# Side-chain replacements in an antibody Fv against the mRNA interferase MazF

The target was the mRNA interferase MazF from Streptosporangiaceae.

Target sequence: MIQLRTGGVYLYSPKGIDRERLMLVISAPGVVDSRRRFVTGLSVLSASDGDTLTVPITVDGARRYVNTTQPQRLIRDWFLDHHGSLSPRELEAVRAYRRLAEDL

Starting Fv, numbered sequentially along each chain: VH: QVQLVQSGAEVKKPGASVKVSCKASGYTFTRALVHWVRQAPGQGLEWMGRIIVSIGNTKYAPRLQDRVTMTRDTSTSTVYMELSSLRSEDTAVYYCARHDFATDSLYWGQGTTVTVSS VL: DVVMTQSPLSLPVTLGQPASISCKSSQSLLDDDGDTILHWFQQRPGQSPRRLIYKASNRDSGVPDRFSGSGSGTDFTLKISRVEAEDVGVYYCMQDLQYPDTFGQGTRLEIK

Predicted starting complex, target first:
């Protein structure tokens, strides 16, 4: 069982779906450290979508883009592999863009 | 540039096993997901399964799951697909395909012909 | 399993003319992000497959702009605006939204 952290980027593999993707965990530490089945995450993309509020981040030496507009309810047990973590500055940028995306 | 080089052609009898290798070069080996896809003569493509290289996690097509095993050896940058209890209908070209998480690129090996004949 | 049905299965085309290939899935390929998890592959004679289009409409790197993909839900189309000699081969649609991954039966494109 992989240990999740707020601001961590992980490989996410839904059961019954054969599509692995990178997800950023944005749930507060109290939720992440609990036994709750669900956490909230954001998609981590390899390219910026010009129509989406995205935040550039660096994970494993690669430039990635966080899609801040579509938070997703993710199942804790479907996280497989840790691919890095956002810096405090990067995480704060994501939070700022989340607030902006909701005030559309 | 990523290159995937597969092991050579194999001729097997029914009931035997075959182990096909797929060696990666030019990229970080462990940041990938490797699929195996086969193609019987004159037929379409059939997905066999995939392995997440960094952790060895696998998913296999339900039709093959009792006979297929996928493994990796990170020290040699190689993934393997082993198919047991071979039948004549397993005659096919077997391809590995590497999905790079960093670039979202998909690269294919050259294919390995496996012939099962009685 | 998600069934992927292509038509036509054989497509003779005159050089320089457009070509269109249909793919229908037995269930929706729309994911939670709003992406359509349908991909198109080309296999030239004697070669390994090559991805052309990912997520219904995005061209892969190095793919000429005469190739385009469209569609949503369960109905998808690959178009070649002007067929060239190097386009000869078999074209497959494929989904990897639902386990297991499945391919269409293929469309063989030939120059007549």
């Amino acid at each position: 069982m992989i240990q999740l952290r707020t601001g961590g980027v992980y490989l996410y593999s839904p059961k019954g779906i054969d599509r692995e993707r990178l997800m950023l965990v944005i749930s507060a530490p109290g939720v992440v450290d609990s036994r709750r089945r669900f956490v909230t995450g954001l998609s981590v993309l390899s390219a910026s979508d010009g129509d989406t509020l995205t935040v550039p981040i660096t994970v494993d030496g690669a430039r990635r883009y966080v899609n801040t507009t579509q938070p997703q309810r993710l199942i804790r047990d479907w996280f497989l592999d840790h691919h890095g973590s956002l810096s405090p500055r990067e995480l704060e940028a994501v939070r700022a863009y989340r607030r902006l995306a909701e005030d559309l | 540039q990523v290159q995937l080089v597969q092991s050579g052609a194999e001729v097997k009898k029914p009931g035997a096993s075959v182990k096909v290798s797929c060696k990666a070069s030019g990229y970080t080996f462990t940041r990938a997901l490797v699929h195996w896809v086969r193609q019987a003569p004159g037929q379409g493509l059939e997905w066999m399964g995939r392995i997440i290289v960094s952790i060895g996690n696998t998913k296999y097509a339900p039709r093959l799951q009792d006979r297929v095993t996928m493994t990796r050896d990170t020290s040699t940058s190689t993934v393997y697909m082993e198919l047991s209890s071979l039948r004549s209908e397993d005659t096919a070209v077997y391809y590995c395909a590497r999905h790079d998480f960093a670039t979202d690129s998909l690269y294919w090996g050259q294919g390995t012909t496996v012939t099962v004949s009685s | 399993d998600v069934v992927m049905t292509q038509s036509p299965l054989s497509l003779p085309v005159t050089l320089g003319q457009p070509a269109s290939i249909s793919c229908k899935s037995s269930q929706s390929l729309l994911d939670d992000d709003g992406d359509t998890i349908l991909h198109w592959f080309q296999q030239r004679p004697g070669q390994s497959p090559r991805r052309l289009i990912y997520k219904a409409s995005n061209r892969d790197s190095g793919v000429p702009d005469r190739f385009s993909g469209s569609g949503s839900g369960t109905d998808f189309t690959l178009k070649i605006s002007r067929v060239e000699a190097e386009d000869v081969g078999v074209y497959y649609c494929m989904q990897d939204l639902q386990y297991p991954d499945t391919f269409g039966q293929g469309t063989r494109l030939e120059i007549k």

All structures here were computed, and every effect on binding is a prediction drawn from them, not a measurement.

The first variant, light Q98K, replaced a CDR-L3 glutamine that only grazed target G16 and D18. Against the starting design, the initial baseline, its predicted binding was better. The lysine made little contact beyond brushing target D18, though its positive charge may have suited that acidic neighbor. This variant became the baseline.

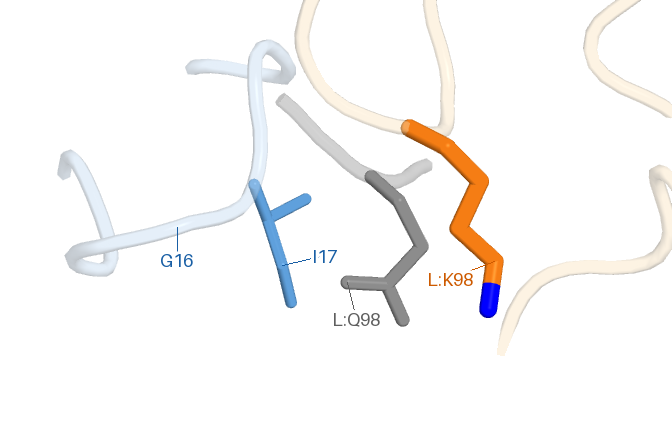
Light Q98K near target G16 and I17, with the old side chain gray, the new one orange and target residues blue. Throughout, dashed lines are the polar contacts of just the one model drawn; the text goes by what most predictions agree on, which may be fewer bonds.

Heavy I52F changed a CDR-H2 isoleucine that rested against target L11. The replacement greatly hurt modelled binding. No reliable pose emerged, so crowding by the larger ring was only a possible cause.

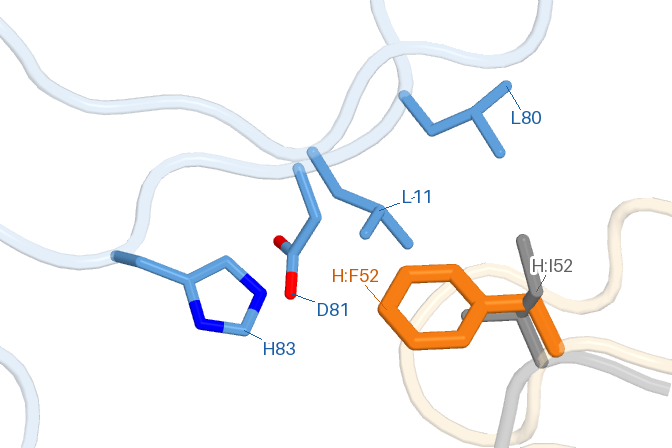
Heavy I52F with target L11, L80, D81 and H83.

Heavy D104E lengthened a CDR-H3 aspartate that formed a salt bridge with target R64. Predicted affinity held steady, and the baseline stayed. The glutamate kept the bridge and reached target S46, while light Y99 lost contact with target I17. Either acid apparently served the arginine.

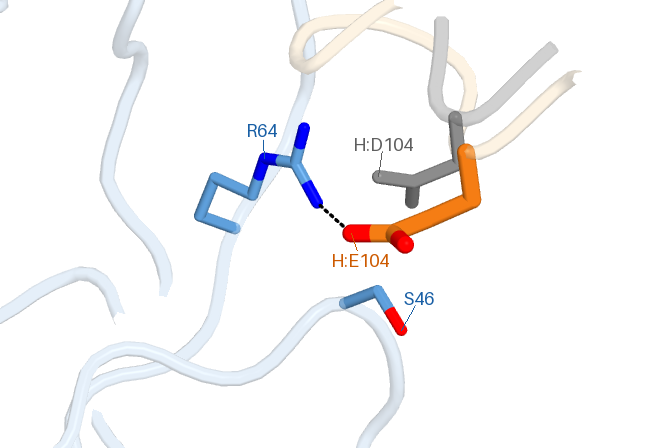
Heavy D104E with target S46 and R64.

Heavy N57P replaced a CDR-H2 asparagine in marginal contact with target L80. Proline was predicted to disfavor binding strongly. The pose was uncertain, but the asparagine may have supported a loop shape that proline, with its constrained backbone and missing amide hydrogen, could not.

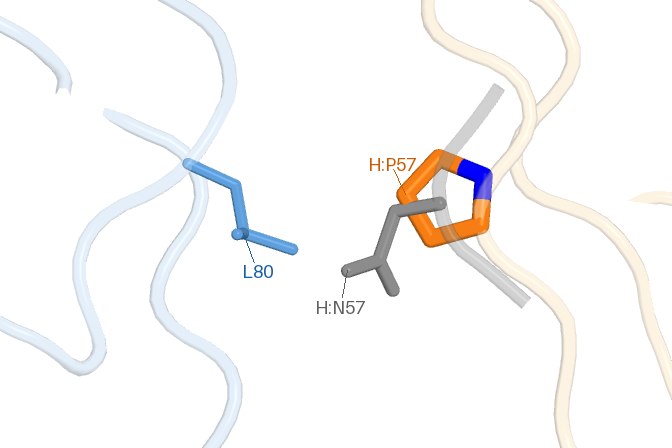
Heavy N57P beside target L80.

Light I37E put an acid in CDR-L1 where isoleucine lay against target R19. Computed binding was equivalent to the baseline's, and the replacement was not kept. Both the glutamate and light D96 formed salt bridges with target R19, but heavy K59 lost its bridge to target E20. Gains and losses may have cancelled.

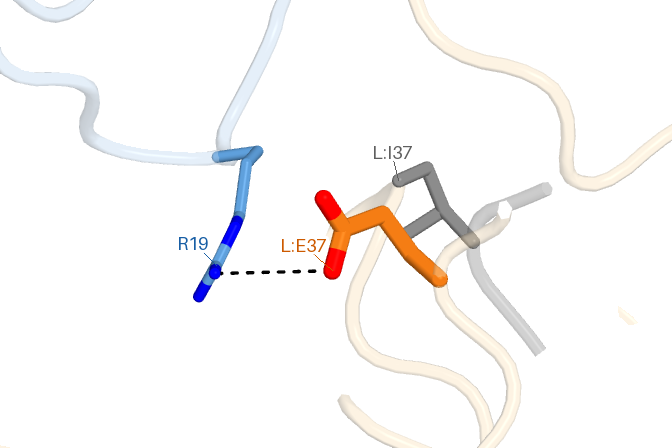
Light I37E beside target R19.

Heavy F101W enlarged a CDR-H3 phenylalanine that sat against target L11 and H83 and hydrogen-bonded through its backbone to target R64. This hurt predicted binding. The variant could not be placed with confidence; the site may have been too tight for an indole.

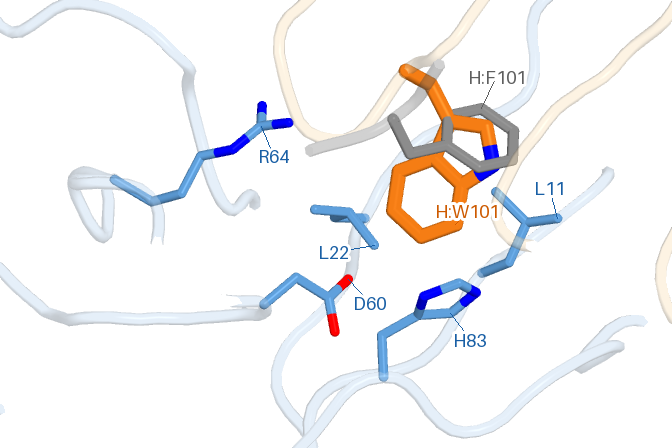
Heavy F101W with target L11, L22, D60, R64 and H83.

Light L97H replaced a CDR-L3 leucine that skimmed target I17, D18 and R19. Expected affinity was about unchanged, and leucine stayed. The histidine made a backbone-to-backbone hydrogen bond with target R19, and light K98 paired with target D18. Heavy W47 and K59 lost contacts with the same target loop, perhaps offsetting those gains.

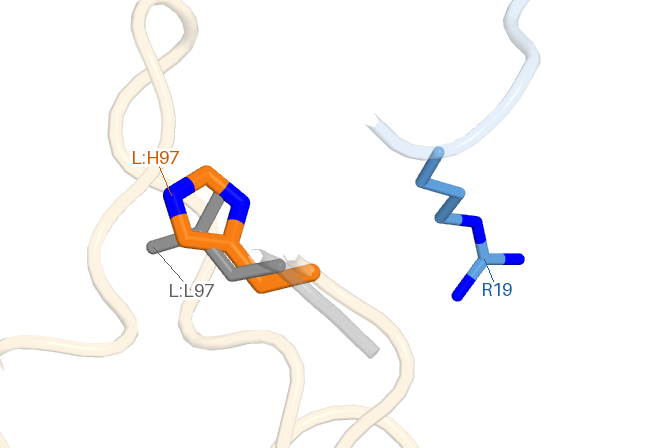
Light L97H beside target R19.

Heavy N57L returned to the asparagine at the edge of target L80. Leucine disfavored binding in the prediction and gave no dependable pose. Since proline had also fared poorly, the asparagine probably mattered for loop conformation or polarity more than for direct contact.

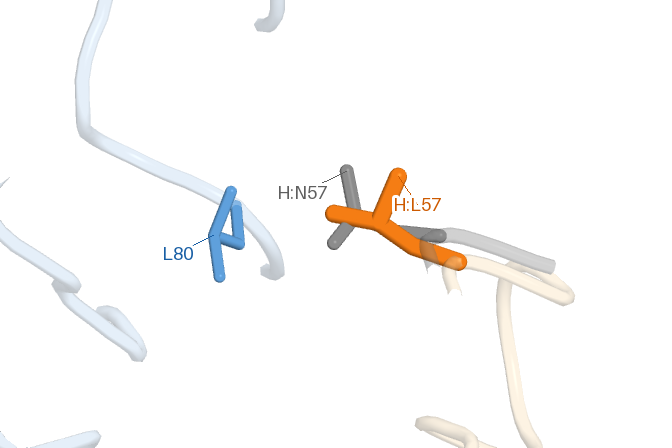
Heavy N57L beside target L80.

Heavy I55W changed the CDR-H2 isoleucine that leaned on target L80. Relative to the baseline, modelled binding was far worse. No trustworthy pose showed why, though tryptophan may have been too bulky for this aliphatic contact.

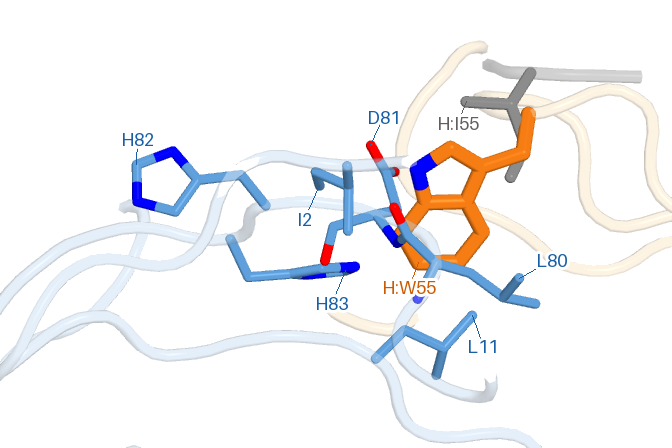
Heavy I55W laid onto the earlier design's pose, with target I2, L11, L80, D81, H82 and H83.

Light I37F placed a ring where isoleucine met target R19. It neither helped nor hurt predicted binding and was set aside. Phenylalanine kept that contact, and light D31 and D96 gained salt bridges to target R21 and R19 respectively, while heavy K59 lost its bridge to target E20. The position seemed tolerant of quite different side chains.

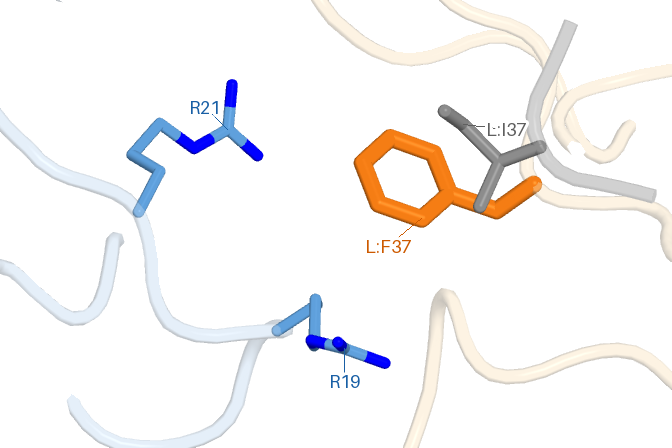
Light I37F with target R19 and R21.

Light D101L replaced a CDR-L3 aspartate lying close to another acid, target D18. Predicted affinity improved greatly, and the variant became the baseline. Leucine made no lasting target contact, so the likely benefit was relief of charge repulsion, together with a resettling of the interface. Heavy H99 gained a hydrogen bond to target R19 and heavy I52 reached target E20, while heavy K59 gave up its bridge to E20 and lay against target I17.

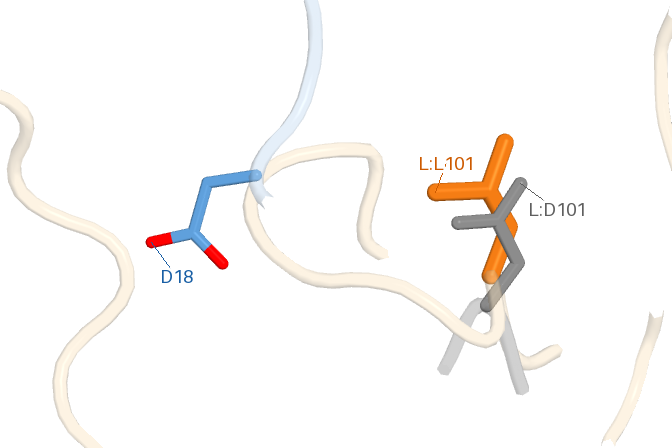
Light D101L beside target D18.

Heavy L33S shrank a CDR-H1 leucine that now scarcely met target R19 and E20. Serine was predicted to favor binding and was carried forward. Its own contacts were just as faint, but heavy F101 now reached target E20 and light K98 settled against target D18. Removing bulk may have let these neighbors fit more closely.

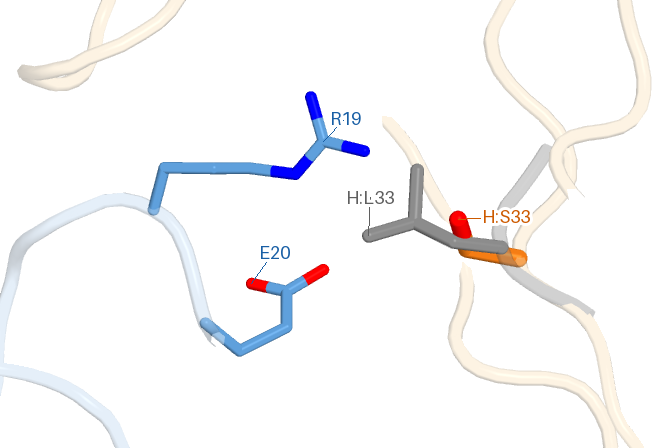
Heavy L33S with target R19 and E20.

Heavy S33G removed that serine side chain from the fringe of target R19 and E20. Computed binding matched the new baseline's, and serine stayed. Glycine had no stable target contact, although heavy H35 gained a hydrogen bond to target R19. Small size, more than the hydroxyl, appeared to be what counted.

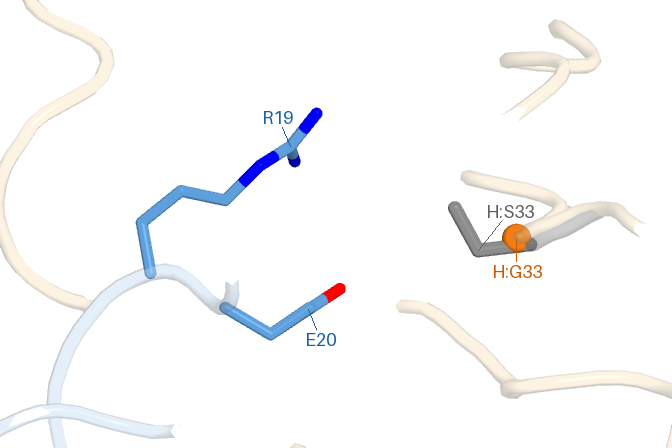
Heavy S33G with target R19 and E20.

Heavy R50L replaced the CDR-H2 arginine that formed a salt bridge with target E20. Modelled binding suffered severely. Leucine merely brushed target R19, and the bonds from heavy R31 to target D60 and H82 and from heavy H99 to target R19 disappeared. The charge pair probably helped anchor the wider interface.

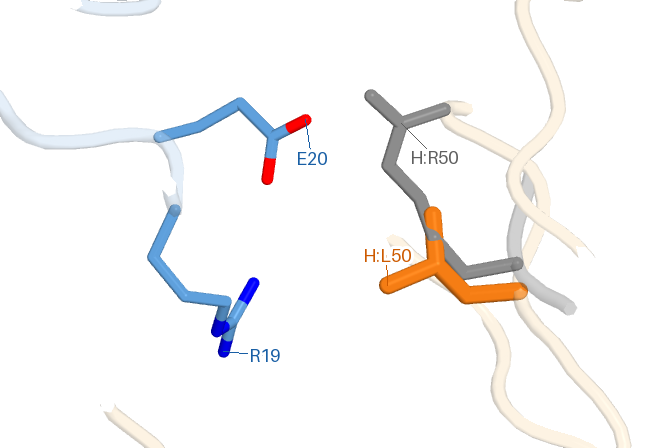
Heavy R50L with target R19 and E20.

Light Y99S changed a CDR-L3 tyrosine that lay across target D18 and R19 and hydrogen-bonded to target E20. Predicted affinity declined sharply. Serine made a hydrogen bond to target D18, but the ring's packing was gone, and heavy H99 and light L97 lost their bonds to target R19. A hydroxyl alone seemingly could not hold this target loop in place.

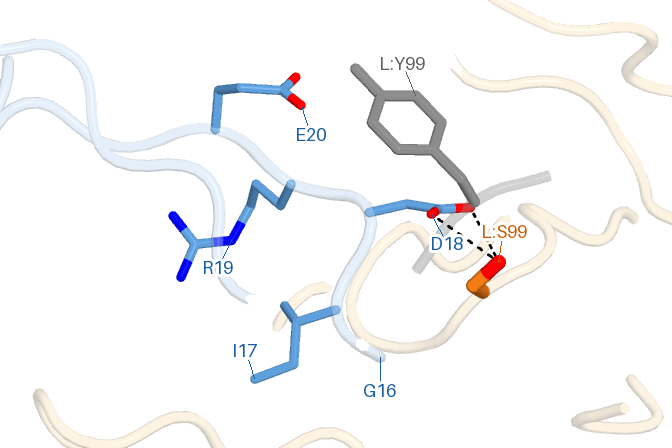
Light Y99S with target G16 through E20.

Heavy R31H replaced a CDR-H1 arginine that lay against target D60, paired with its charge and hydrogen-bonded to the backbone of target H82. The predicted influence on binding was neutral, and arginine was retained. Histidine hydrogen-bonded to target D60 and touched both it and target H83, which may have compensated for the salt bridge.

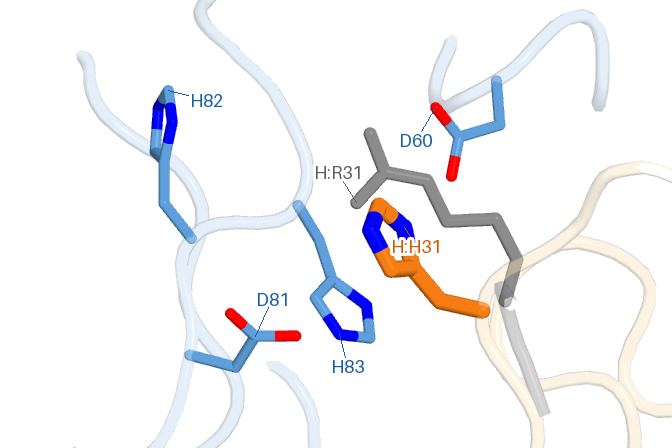
Heavy R31H with target D60, D81, H82 and H83.

Heavy I52F was tried again on the current baseline, where the isoleucine touched both target L11 and E20. Its predicted binding was far worse. The ring kept those contacts and added target L80, but heavy H99, F101 and D104 lost contacts with target R19, E20 and S46 respectively. Accommodating the extra bulk probably came at the expense of CDR-H3.

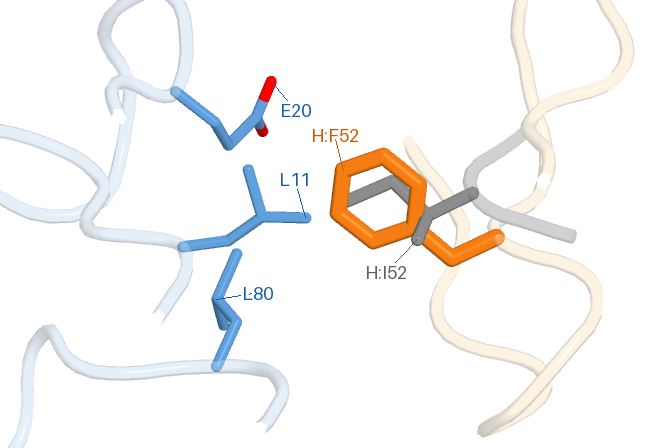
Heavy I52F with target L11, E20 and L80.

Heavy A102R lengthened a CDR-H3 alanine that sat against target V59. It made no clear difference to expected binding, and alanine stayed. The arginine lay along target D60 and A62 without forming a salt bridge, apparently exchanging one modest contact for another.

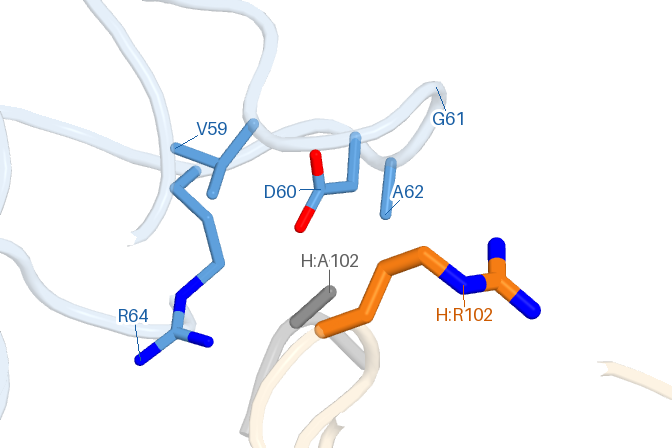
Heavy A102R with target V59, D60, G61, A62 and R64.

The best design combined light Q98K/D101L with heavy L33S. It had a confidently modelled interface and was predicted to bind far better than the start.

Final Fv: VH: QVQLVQSGAEVKKPGASVKVSCKASGYTFTRASVHWVRQAPGQGLEWMGRIIVSIGNTKYAPRLQDRVTMTRDTSTSTVYMELSSLRSEDTAVYYCARHDFATDSLYWGQGTTVTVSS VL: DVVMTQSPLSLPVTLGQPASISCKSSQSLLDDDGDTILHWFQQRPGQSPRRLIYKASNRDSGVPDRFSGSGSGTDFTLKISRVEAEDVGVYYCMQDLKYPLTFGQGTRLEIK

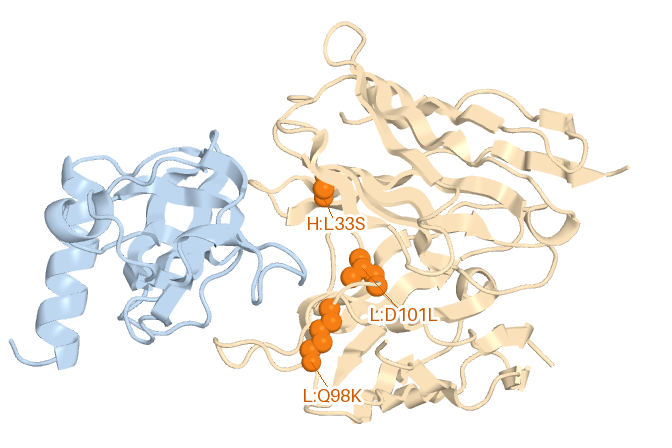
The final complex, with the target pale blue, the binder pale orange and side chains that differ from the start as orange spheres.

Overall, the predictions favored a binder that complemented the charged target stretch from D18 to R21. Arginine at heavy 50 paired with target E20, and tyrosine at light 99 covered target D18 and R19. Light D96 met target R19, and light D31 and D33 met target R21, although these acids were never varied. The hydrophobic surface around target L11, L80 and H83 was best served by isoleucines at heavy 52 and 55 and phenylalanine at heavy 101, with asparagine kept at heavy 57.

Around that core, the predictions favored a small residue at heavy 33, lysine at light 98 and uncharged leucine at light 101. Heavy 31, 102 and 104 and light 37 and 97 accepted the replacements tried without net gain, even when new bonds formed. The features to avoid were an acid at light 101 beside target D18, larger aromatic rings on the hydrophobic surface, and loss of heavy R50, heavy N57 or light Y99.